Fitting an antibody to the active-site face of a thioredoxin

The active-site face of a thioredoxin poses a mixed chemical problem. A tryptophan, prolines and a methionine offer nonpolar surface, but among them lie backbone groups and charged side chains that need polar partners if they are buried. The target here is thioredoxin from Candidatus Borkfalkia, and the binder is an antibody Fv. Every structure and outcome below is a computed view of the interface, with no lab measurement behind it.

Target: MVREMNTDDFRAALKEGKTLVADFWAAWCGPCRMLGPVLDALSEDYGEKADFVKVNVDDNPDIAEEYGIMSIPCVMVFKNGELSGKNVGFVPKETMREFIDKNI

Starting Fv: VH: DVQLQESGPGLVKPSQSLSLTCTVTGYSITSLAEWNWIRQFPGNKLEWMGYIDYDGDTYYNPSLKSRISITRDTSKNQFFLQLNSVTTEDTATYYCAIGRKYGMYWGQGTLVTVSA VL: DIVLTQSPTIMSVSPGEKVTLTCSASSSMEYGVMYWYQQKPGSSPKVWIYSTSKLASGVPARFSGSGSGTSYSLTISSMEAEDAASYFCLQAHGVLVTFGGGTKLELK

Computed backbone of the complex, before any changes:
């Protein structure tokens, strides 16, 4: 399950050293709507290896600016609280799996 | 505040191409948004035609994919519709619209009549 | 393909009456985003309700939206003359956008 986070939750999770797959998105964004189901399905495969979260950039502009989100969807993987990798744009499920596996 | 204004020929002959311009003021077309074309037929039915996004990527209604092209000129802050091989069934009011957080905000629309 | 059906095509309502406009989807749109647009004669559509239930700026509080799955509605708690217009539902699903056929709301 992909959990929605606001700015405070996101910062707290990183300070706790969590491993996150973070989807930066907006409701108006067509490719974001295509990526949502992909990440939802993948989240079921990772269990305790990673927490899947999403951050709405319209509602959380401060975090979007802090991480330089210039294009959406943008998936960032944090390993033990540190940015490990970034993927911009829609990709199919198995491509996204490879990206996540490489960065956790 | 963003404003959108459609312009182009109001009359097009069958088998020719329909070409329209959307002139945008008050918001850059390279800022986060989706830049849509929608048409409204006689009888009020609405059809989404496609959009070009802030990065220049395009997505089209599958029913129009073989005939439609949406492009932009970022230096003029304009985006364009081309619909090829028109018939009288393409007679409609054509709107451009910006898609953002709260939905689409539409221009005033321009009537295009396809007639011999 | 997703089809949005709005019935009836025309609805006549007396001042002060409650109005419910419906929008039915041919299939469930789990990741779709639902909108309602108001259009008056001679004008372009204006967003009225976004994200199923949230009112656009300037929309009177007598309006509300609800729904899930294949069934969505727009409600006016008490009809006013200025509410006479055509109302269209819209769903954005993936990169595609689909409109309903519209309901023309008239004052009796």
């Amino acid at each position: 399950m992909v959990r929605e986070m606001n700015t405070d939750d996101f910062r707290a999770a990183l300070k706790e050293g969590k491993t996150l797959v973070a989807d930066f998105w907006a409701a108006w964004c067509g490719p974001c709507r295509m990526l949502g189901p992909v990440l939802d399905a993948l989240s079921e495969d990772y269990g305790e290896k990673a927490d899947f979260v999403k951050v709405n950039v319209d509602d959380n502009p401060d975090i979007a600016e802090e991480y330089g989100i210039m294009s959406i969807p943008c998936v960032m993987v944090f390993k033990n609280g540190e940015l490990s990798g970034k993927n911009v744009g829609f990709v199919p499920k198995e491509t996204m799996r490879e990206f996540i596996d490489k960065n956790i | 505040d963003v404003q959108l204004q459609e312009s182009g020929p109001g009359l097009v002959k069958p088998s020719q191409s329909l070409s329209l311009t959307c002139t945008v003021t008050g918001y850059s077309i390279t800022s986060l948004a989706e830049w849509n074309w929608i048409r409204q037929f006689p009888g009020n039915k609405l059809e989404w035609m496609g959009y070009i996004d802030y990065d220049g990527d395009t997505y089209y209604n599958p029913s129009l994919k073989s005939r439609i092209s949406i492009t932009r000129d970022t230096s003029k802050n304009q985006f364009f519709l081309q619909l090829n091989s028109v018939t009288t069934e393409d007679t409609a009011t054509y709107y451009c619209a910006i898609g953002r957080k709260y939905g689409m905000y539409w221009g005033q629309g321009t009537l295009v009549t396809v007639s011999a | 393909d997703i089809v949005l059906t709005q019935s009836p095509t025309i609805m006549s309502v007396s001042p002060g009456e409650k109005v419910t406009l419906t929008c039915s989807a041919s299939s469930s749109m789990e990741y779709g985003v639902m909108y309602w647009y108001q259009q008056k004669p001679g004008s372009s559509p204006k967003v009225w309700i976004y994200s199923t239930s949230k009112l656009a700026s300037g929309v009177p509080a007598r309006f509300s939206g609800s729904g899930s799955g294949t069934s969505y509605s727009l409600t006016i708690s008490s009809m006013e003359a200025e509410d006479a217009a055509s109302y269209f539902c819209l769903q954005a699903h993936g990169v595609l956008v689909t409109f309903g056929g519209g309901t023309k709301l008239e004052l009796k």

HC and LC mark the antibody's heavy and light chains, each numbered sequentially, and residues without a prefix belong to the target. At the start, HC L32, HC E34 and HC Y54 gather around W28, HC K101 reaches the acidic loop at D58 and D59, and the LC lies along the helical stretch from G30 to D40. Each mutant is made from the current lead and compared with it.

V to N at LC position 95 is far inferior by the score. In CDR-L3, the valine packs against G30, P31 and M34, while the mutant has no reliable pose. That patch is largely nonpolar, so an amide probably gives up water there and gets little in return.

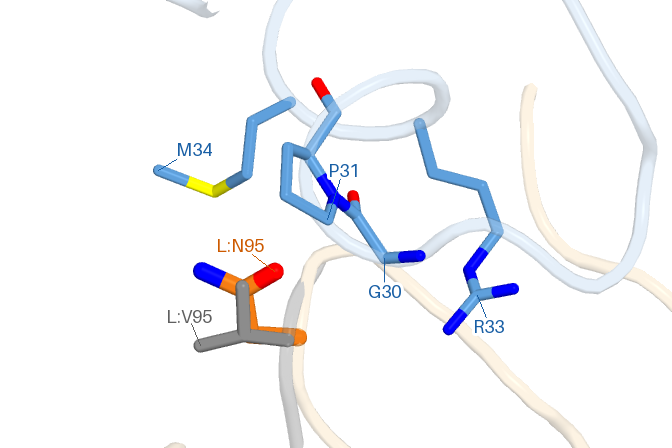
V to N at LC 95 beside G30, P31, R33 and M34, with the old side chain gray, the new one orange and target residues blue. Each close-up shows one of several predicted models, with close polar atoms joined by dashes; the description keeps to bonds found in a majority of the models.

With G to N at LC position 94, the score falls steeply. The glycine hydrogen bonds to R33 through its backbone, and with asparagine the complex cannot be placed with confidence. The loop may need a backbone shape or a close approach that glycine allows.

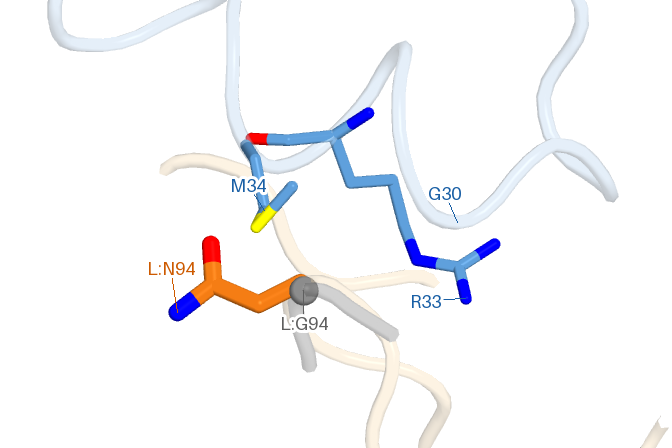
G to N at LC 94, near G30, R33 and M34.

E to W at HC position 34 also gives a much inferior mutant. This CDR-H1 glutamate rests against W28 and C29 and hydrogen bonds to the backbone of G30. No dependable pose emerges for tryptophan, which is much bulkier and presumably cannot take over the carboxylate's role as an acceptor.

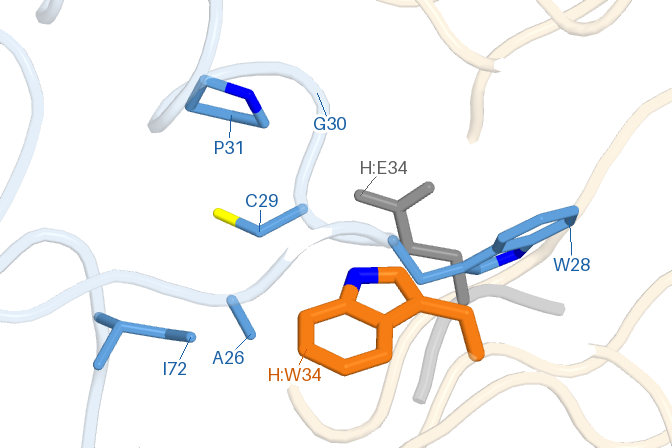
E to W at HC 34, with W28, C29, G30 and I72 among the residues shown.

Changing K to L at HC position 101 is inferior by a wide margin. The lysine, in CDR-H3, lies against D58 and forms a salt bridge with D59. Leucine brings no charge or hydrogen bond donor to that acidic loop, a likely reason the pose becomes uncertain.

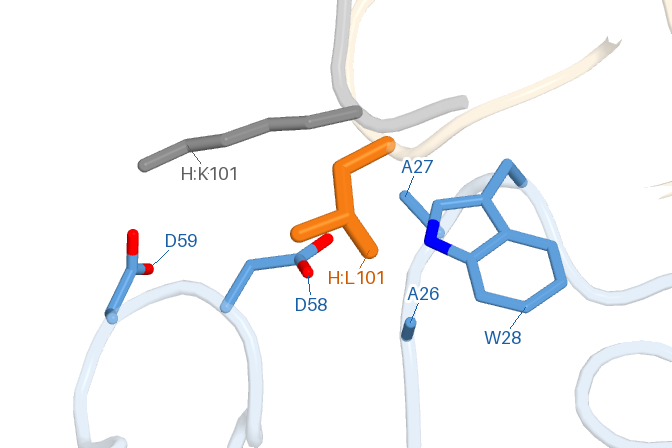
K to L at HC 101, overlaid on the earlier pose near W28, D58 and D59.

Y to L at HC position 59 scores far below the current lead. This CDR-H2 tyrosine only grazes P31, yet the mutant loses a well-defined pose. So light a contact does not explain the drop.

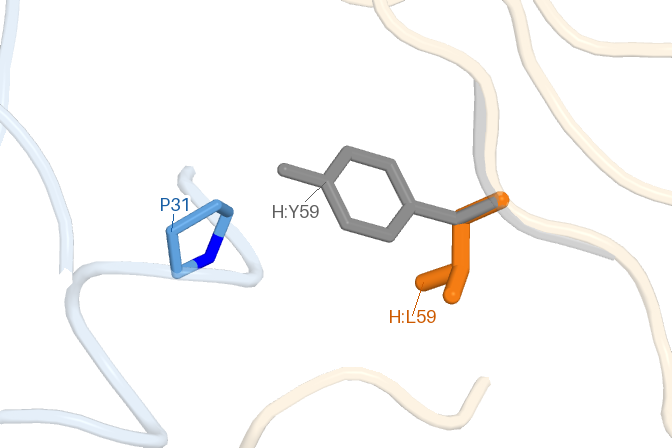
Y to L at HC 59, overlaid on the earlier pose beside P31.

For H to W at LC position 93, the result is again strongly inferior. The CDR-L3 histidine just brushes R33, and the mutant's placement is unreliable. The larger ring might disturb the loop carrying LC G94 and LC V95, though the contacts cannot establish that.

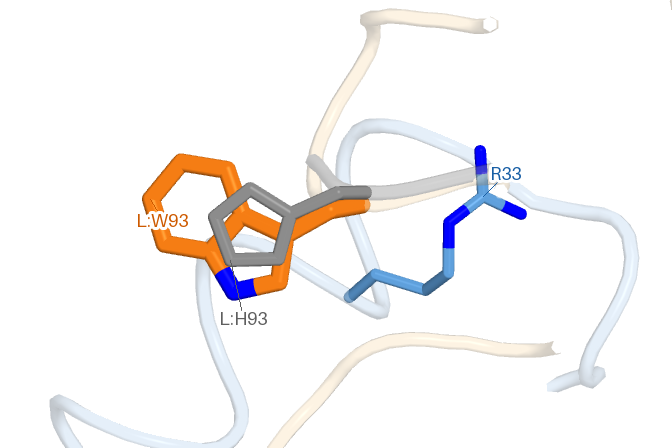
H to W at LC 93, beside R33.

Y to M at LC position 31 proves far inferior. From CDR-L1, the tyrosine covers G36 and P37 and packs against D40, to which it also hydrogen bonds. The methionine mutant settles into no trustworthy pose, plausibly because it has neither a flat ring for the helix surface nor a donor for the aspartate.

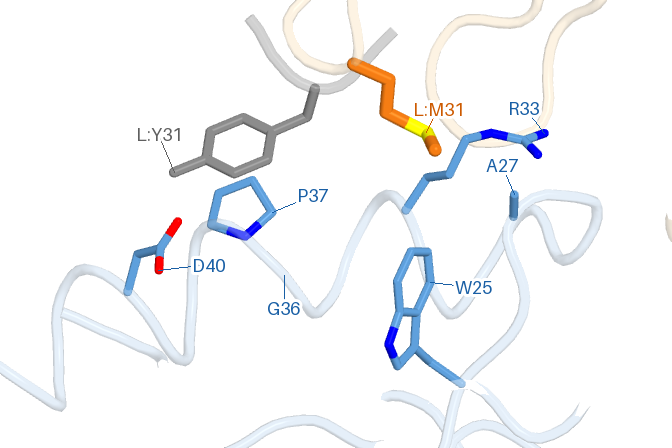
Y to M at LC 31, with R33, G36, P37 and D40 among its neighbors.

V to E at LC position 33 is superior by the score and becomes the current lead. Valine at this CDR-L1 site only skims A27 and R33, whereas glutamate packs against A27. No salt bridge with R33 appears, so longer reach is a better-supported explanation than charge.

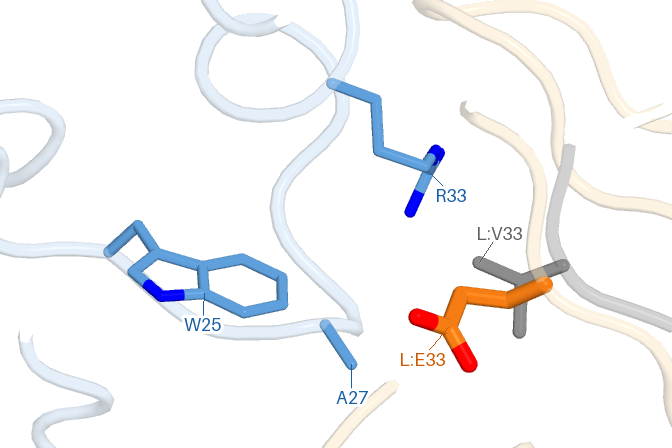
V to E at LC 33, near W25, A27 and R33.

K to T at HC position 101 comes out inferior. In the current lead, the lysine packs on D58, hydrogen bonds to its backbone and pairs with D59. Threonine makes only glancing contact with W28 and D58, and a hydrogen bond from HC Y54 to S71 disappears too. Taken with the leucine result, this suggests the acidic loop favors a long, positively charged side chain.

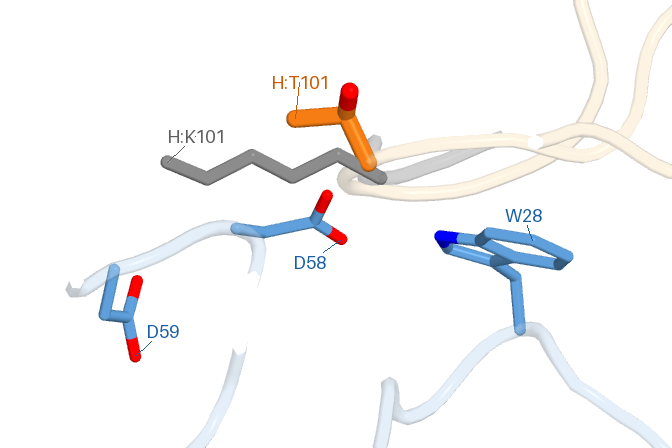
K to T at HC 101, near W28, D58 and D59.

Y to H at LC position 31 gives a superior score, and the mutation is kept. Histidine preserves the packing on G36 and P37 and the hydrogen bond to D40, though it packs less against that aspartate and LC A92 loses a backbone hydrogen bond to R33. The contacts do not show why it beats tyrosine. Both residues do supply what methionine lacks, a ring with a donor.

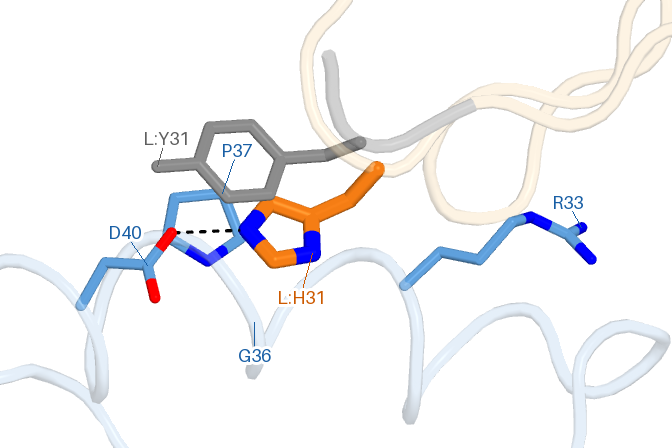
Y to H at LC 31, alongside R33, G36, P37 and D40.

G to D at HC position 99 is superior as well and joins the current lead. Glycine hardly reaches W28, while aspartate packs against it. Further along CDR-H3, HC Y102 now packs on D58 and hydrogen bonds to the D58 backbone and to D59. Hydrogen bonds from HC K101 to the D58 backbone and from HC D55 to S71 are lost, but LC E30 no longer sits close to the like-charged D40. The benefit may therefore come from a resettled interface as much as from the aspartate's own contact.

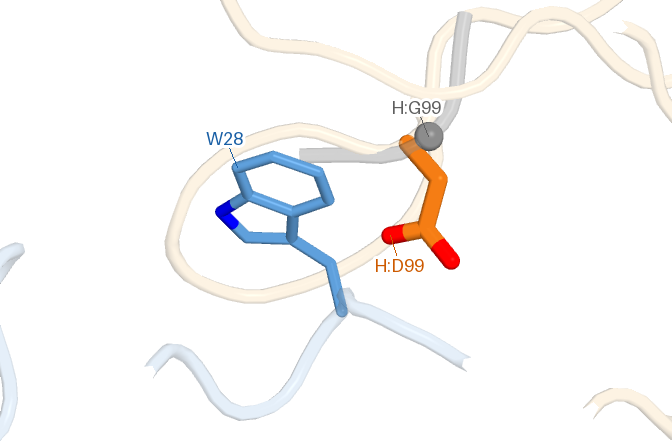
G to D at HC 99, beside W28.

Y to F at HC position 51 leaves the score essentially level, so the tyrosine stays. It touches G30 and P31 lightly from CDR-H2, and phenylalanine has no consistent target contact. The hydroxyl appears to contribute little.

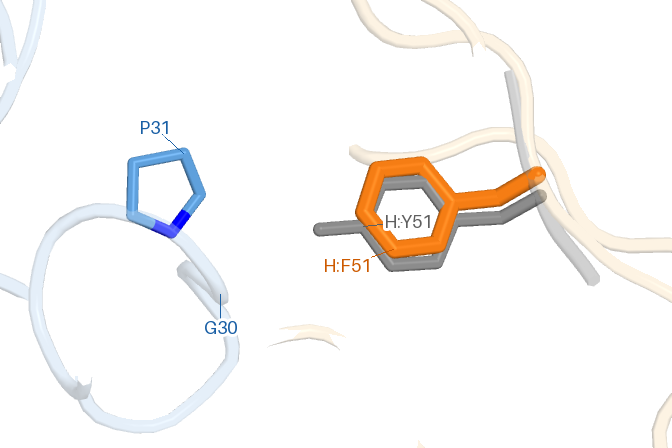
Y to F at HC 51, near G30 and P31.

A to L at HC position 33 is heavily inferior. The alanine makes marginal contact with W28, and leucine leaves the pose unresolved. Its CDR-H1 neighbors, HC L32 and HC E34, both pack on that tryptophan, so extra bulk between them may upset their fit.

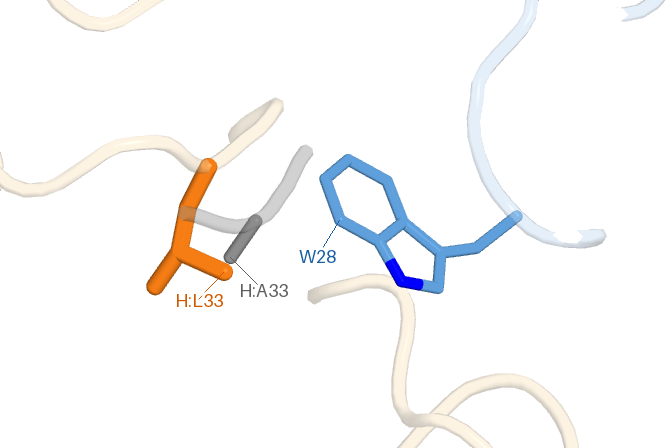
A to L at HC 33, overlaid on the earlier pose beside W28.

The mutant with G to Y at LC position 94 is far inferior by the score. Tyrosine keeps the backbone hydrogen bond to R33 and even adds packing on M34 and P37, so the contacts alone do not account for the loss. Since asparagine also does badly, a side chain here may strain the loop in a way that extra contact cannot repay.

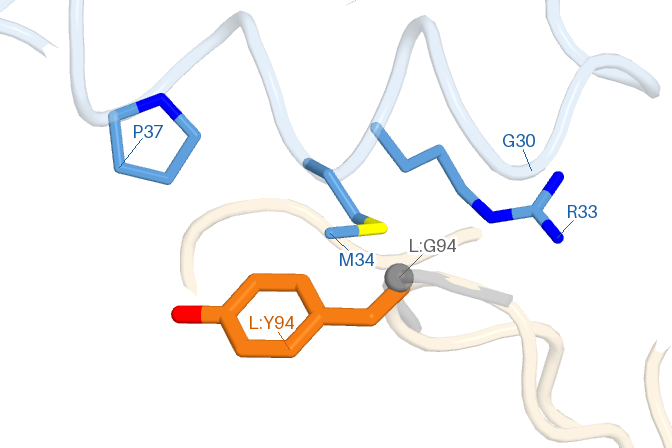
G to Y at LC 94, among G30, R33, M34 and P37.

E to M at LC position 33 is about even with the current lead, which keeps its glutamate. Methionine retains the packing on A27 and extends to W25, while LC E30 is once more close to D40. Those effects may offset each other. An uncharged residue doing as well supports the idea that reach matters more than charge here.

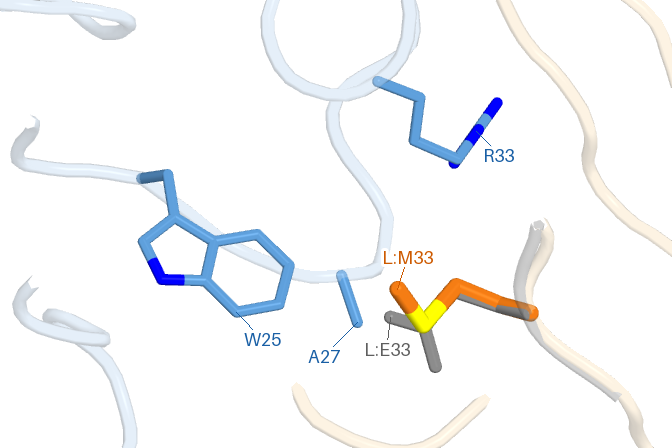
E to M at LC 33, near W25, A27 and R33.

The best design overall carries V to E at LC 33, Y to H at LC 31 and G to D at HC 99. It is far superior to the start by the score and has a confidently predicted interface, although whether it really binds is unknown.

Final Fv: VH: DVQLQESGPGLVKPSQSLSLTCTVTGYSITSLAEWNWIRQFPGNKLEWMGYIDYDGDTYYNPSLKSRISITRDTSKNQFFLQLNSVTTEDTATYYCAIDRKYGMYWGQGTLVTVSA VL: DIVLTQSPTIMSVSPGEKVTLTCSASSSMEHGEMYWYQQKPGSSPKVWIYSTSKLASGVPARFSGSGSGTSYSLTISSMEAEDAASYFCLQAHGVLVTFGGGTKLELK

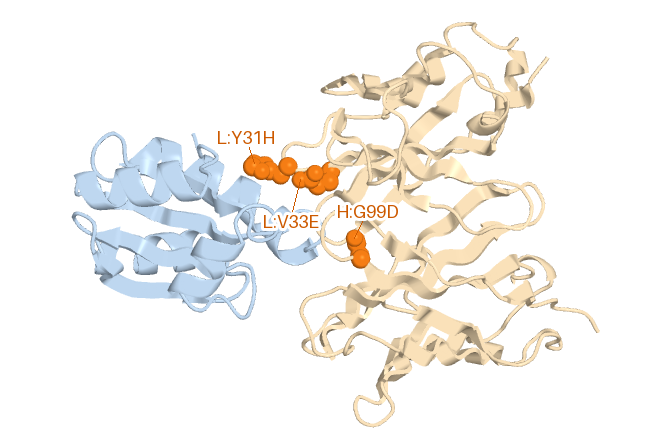
The final complex, with the target pale blue, the binder pale orange and side chains that differ from the start as orange spheres.

The predictions favor a binder that surrounds W28, using HC L32, HC E34, HC Y54 and HC D99, and that hydrogen bonds to the neighboring backbone, with HC E34 at G30 and HC Y54 at I72. The acidic D58 and D59 loop suits long side chains bearing donors, here HC K101 and HC Y102. Along the helix, the preferences are a small nonpolar residue at LC 95 over G30 and M34, glycine at LC 94 by R33, and a ring at LC 31 that can donate to D40. LC 33 appears to need enough length to reach A27.

The predictions argue against added bulk at HC 33, HC 34, LC 93 and LC 94, an amide at LC 95, and shorter, neutral replacements for HC K101. They also favor keeping HC Y59, a reminder that a residue with little target contact is not necessarily free to change.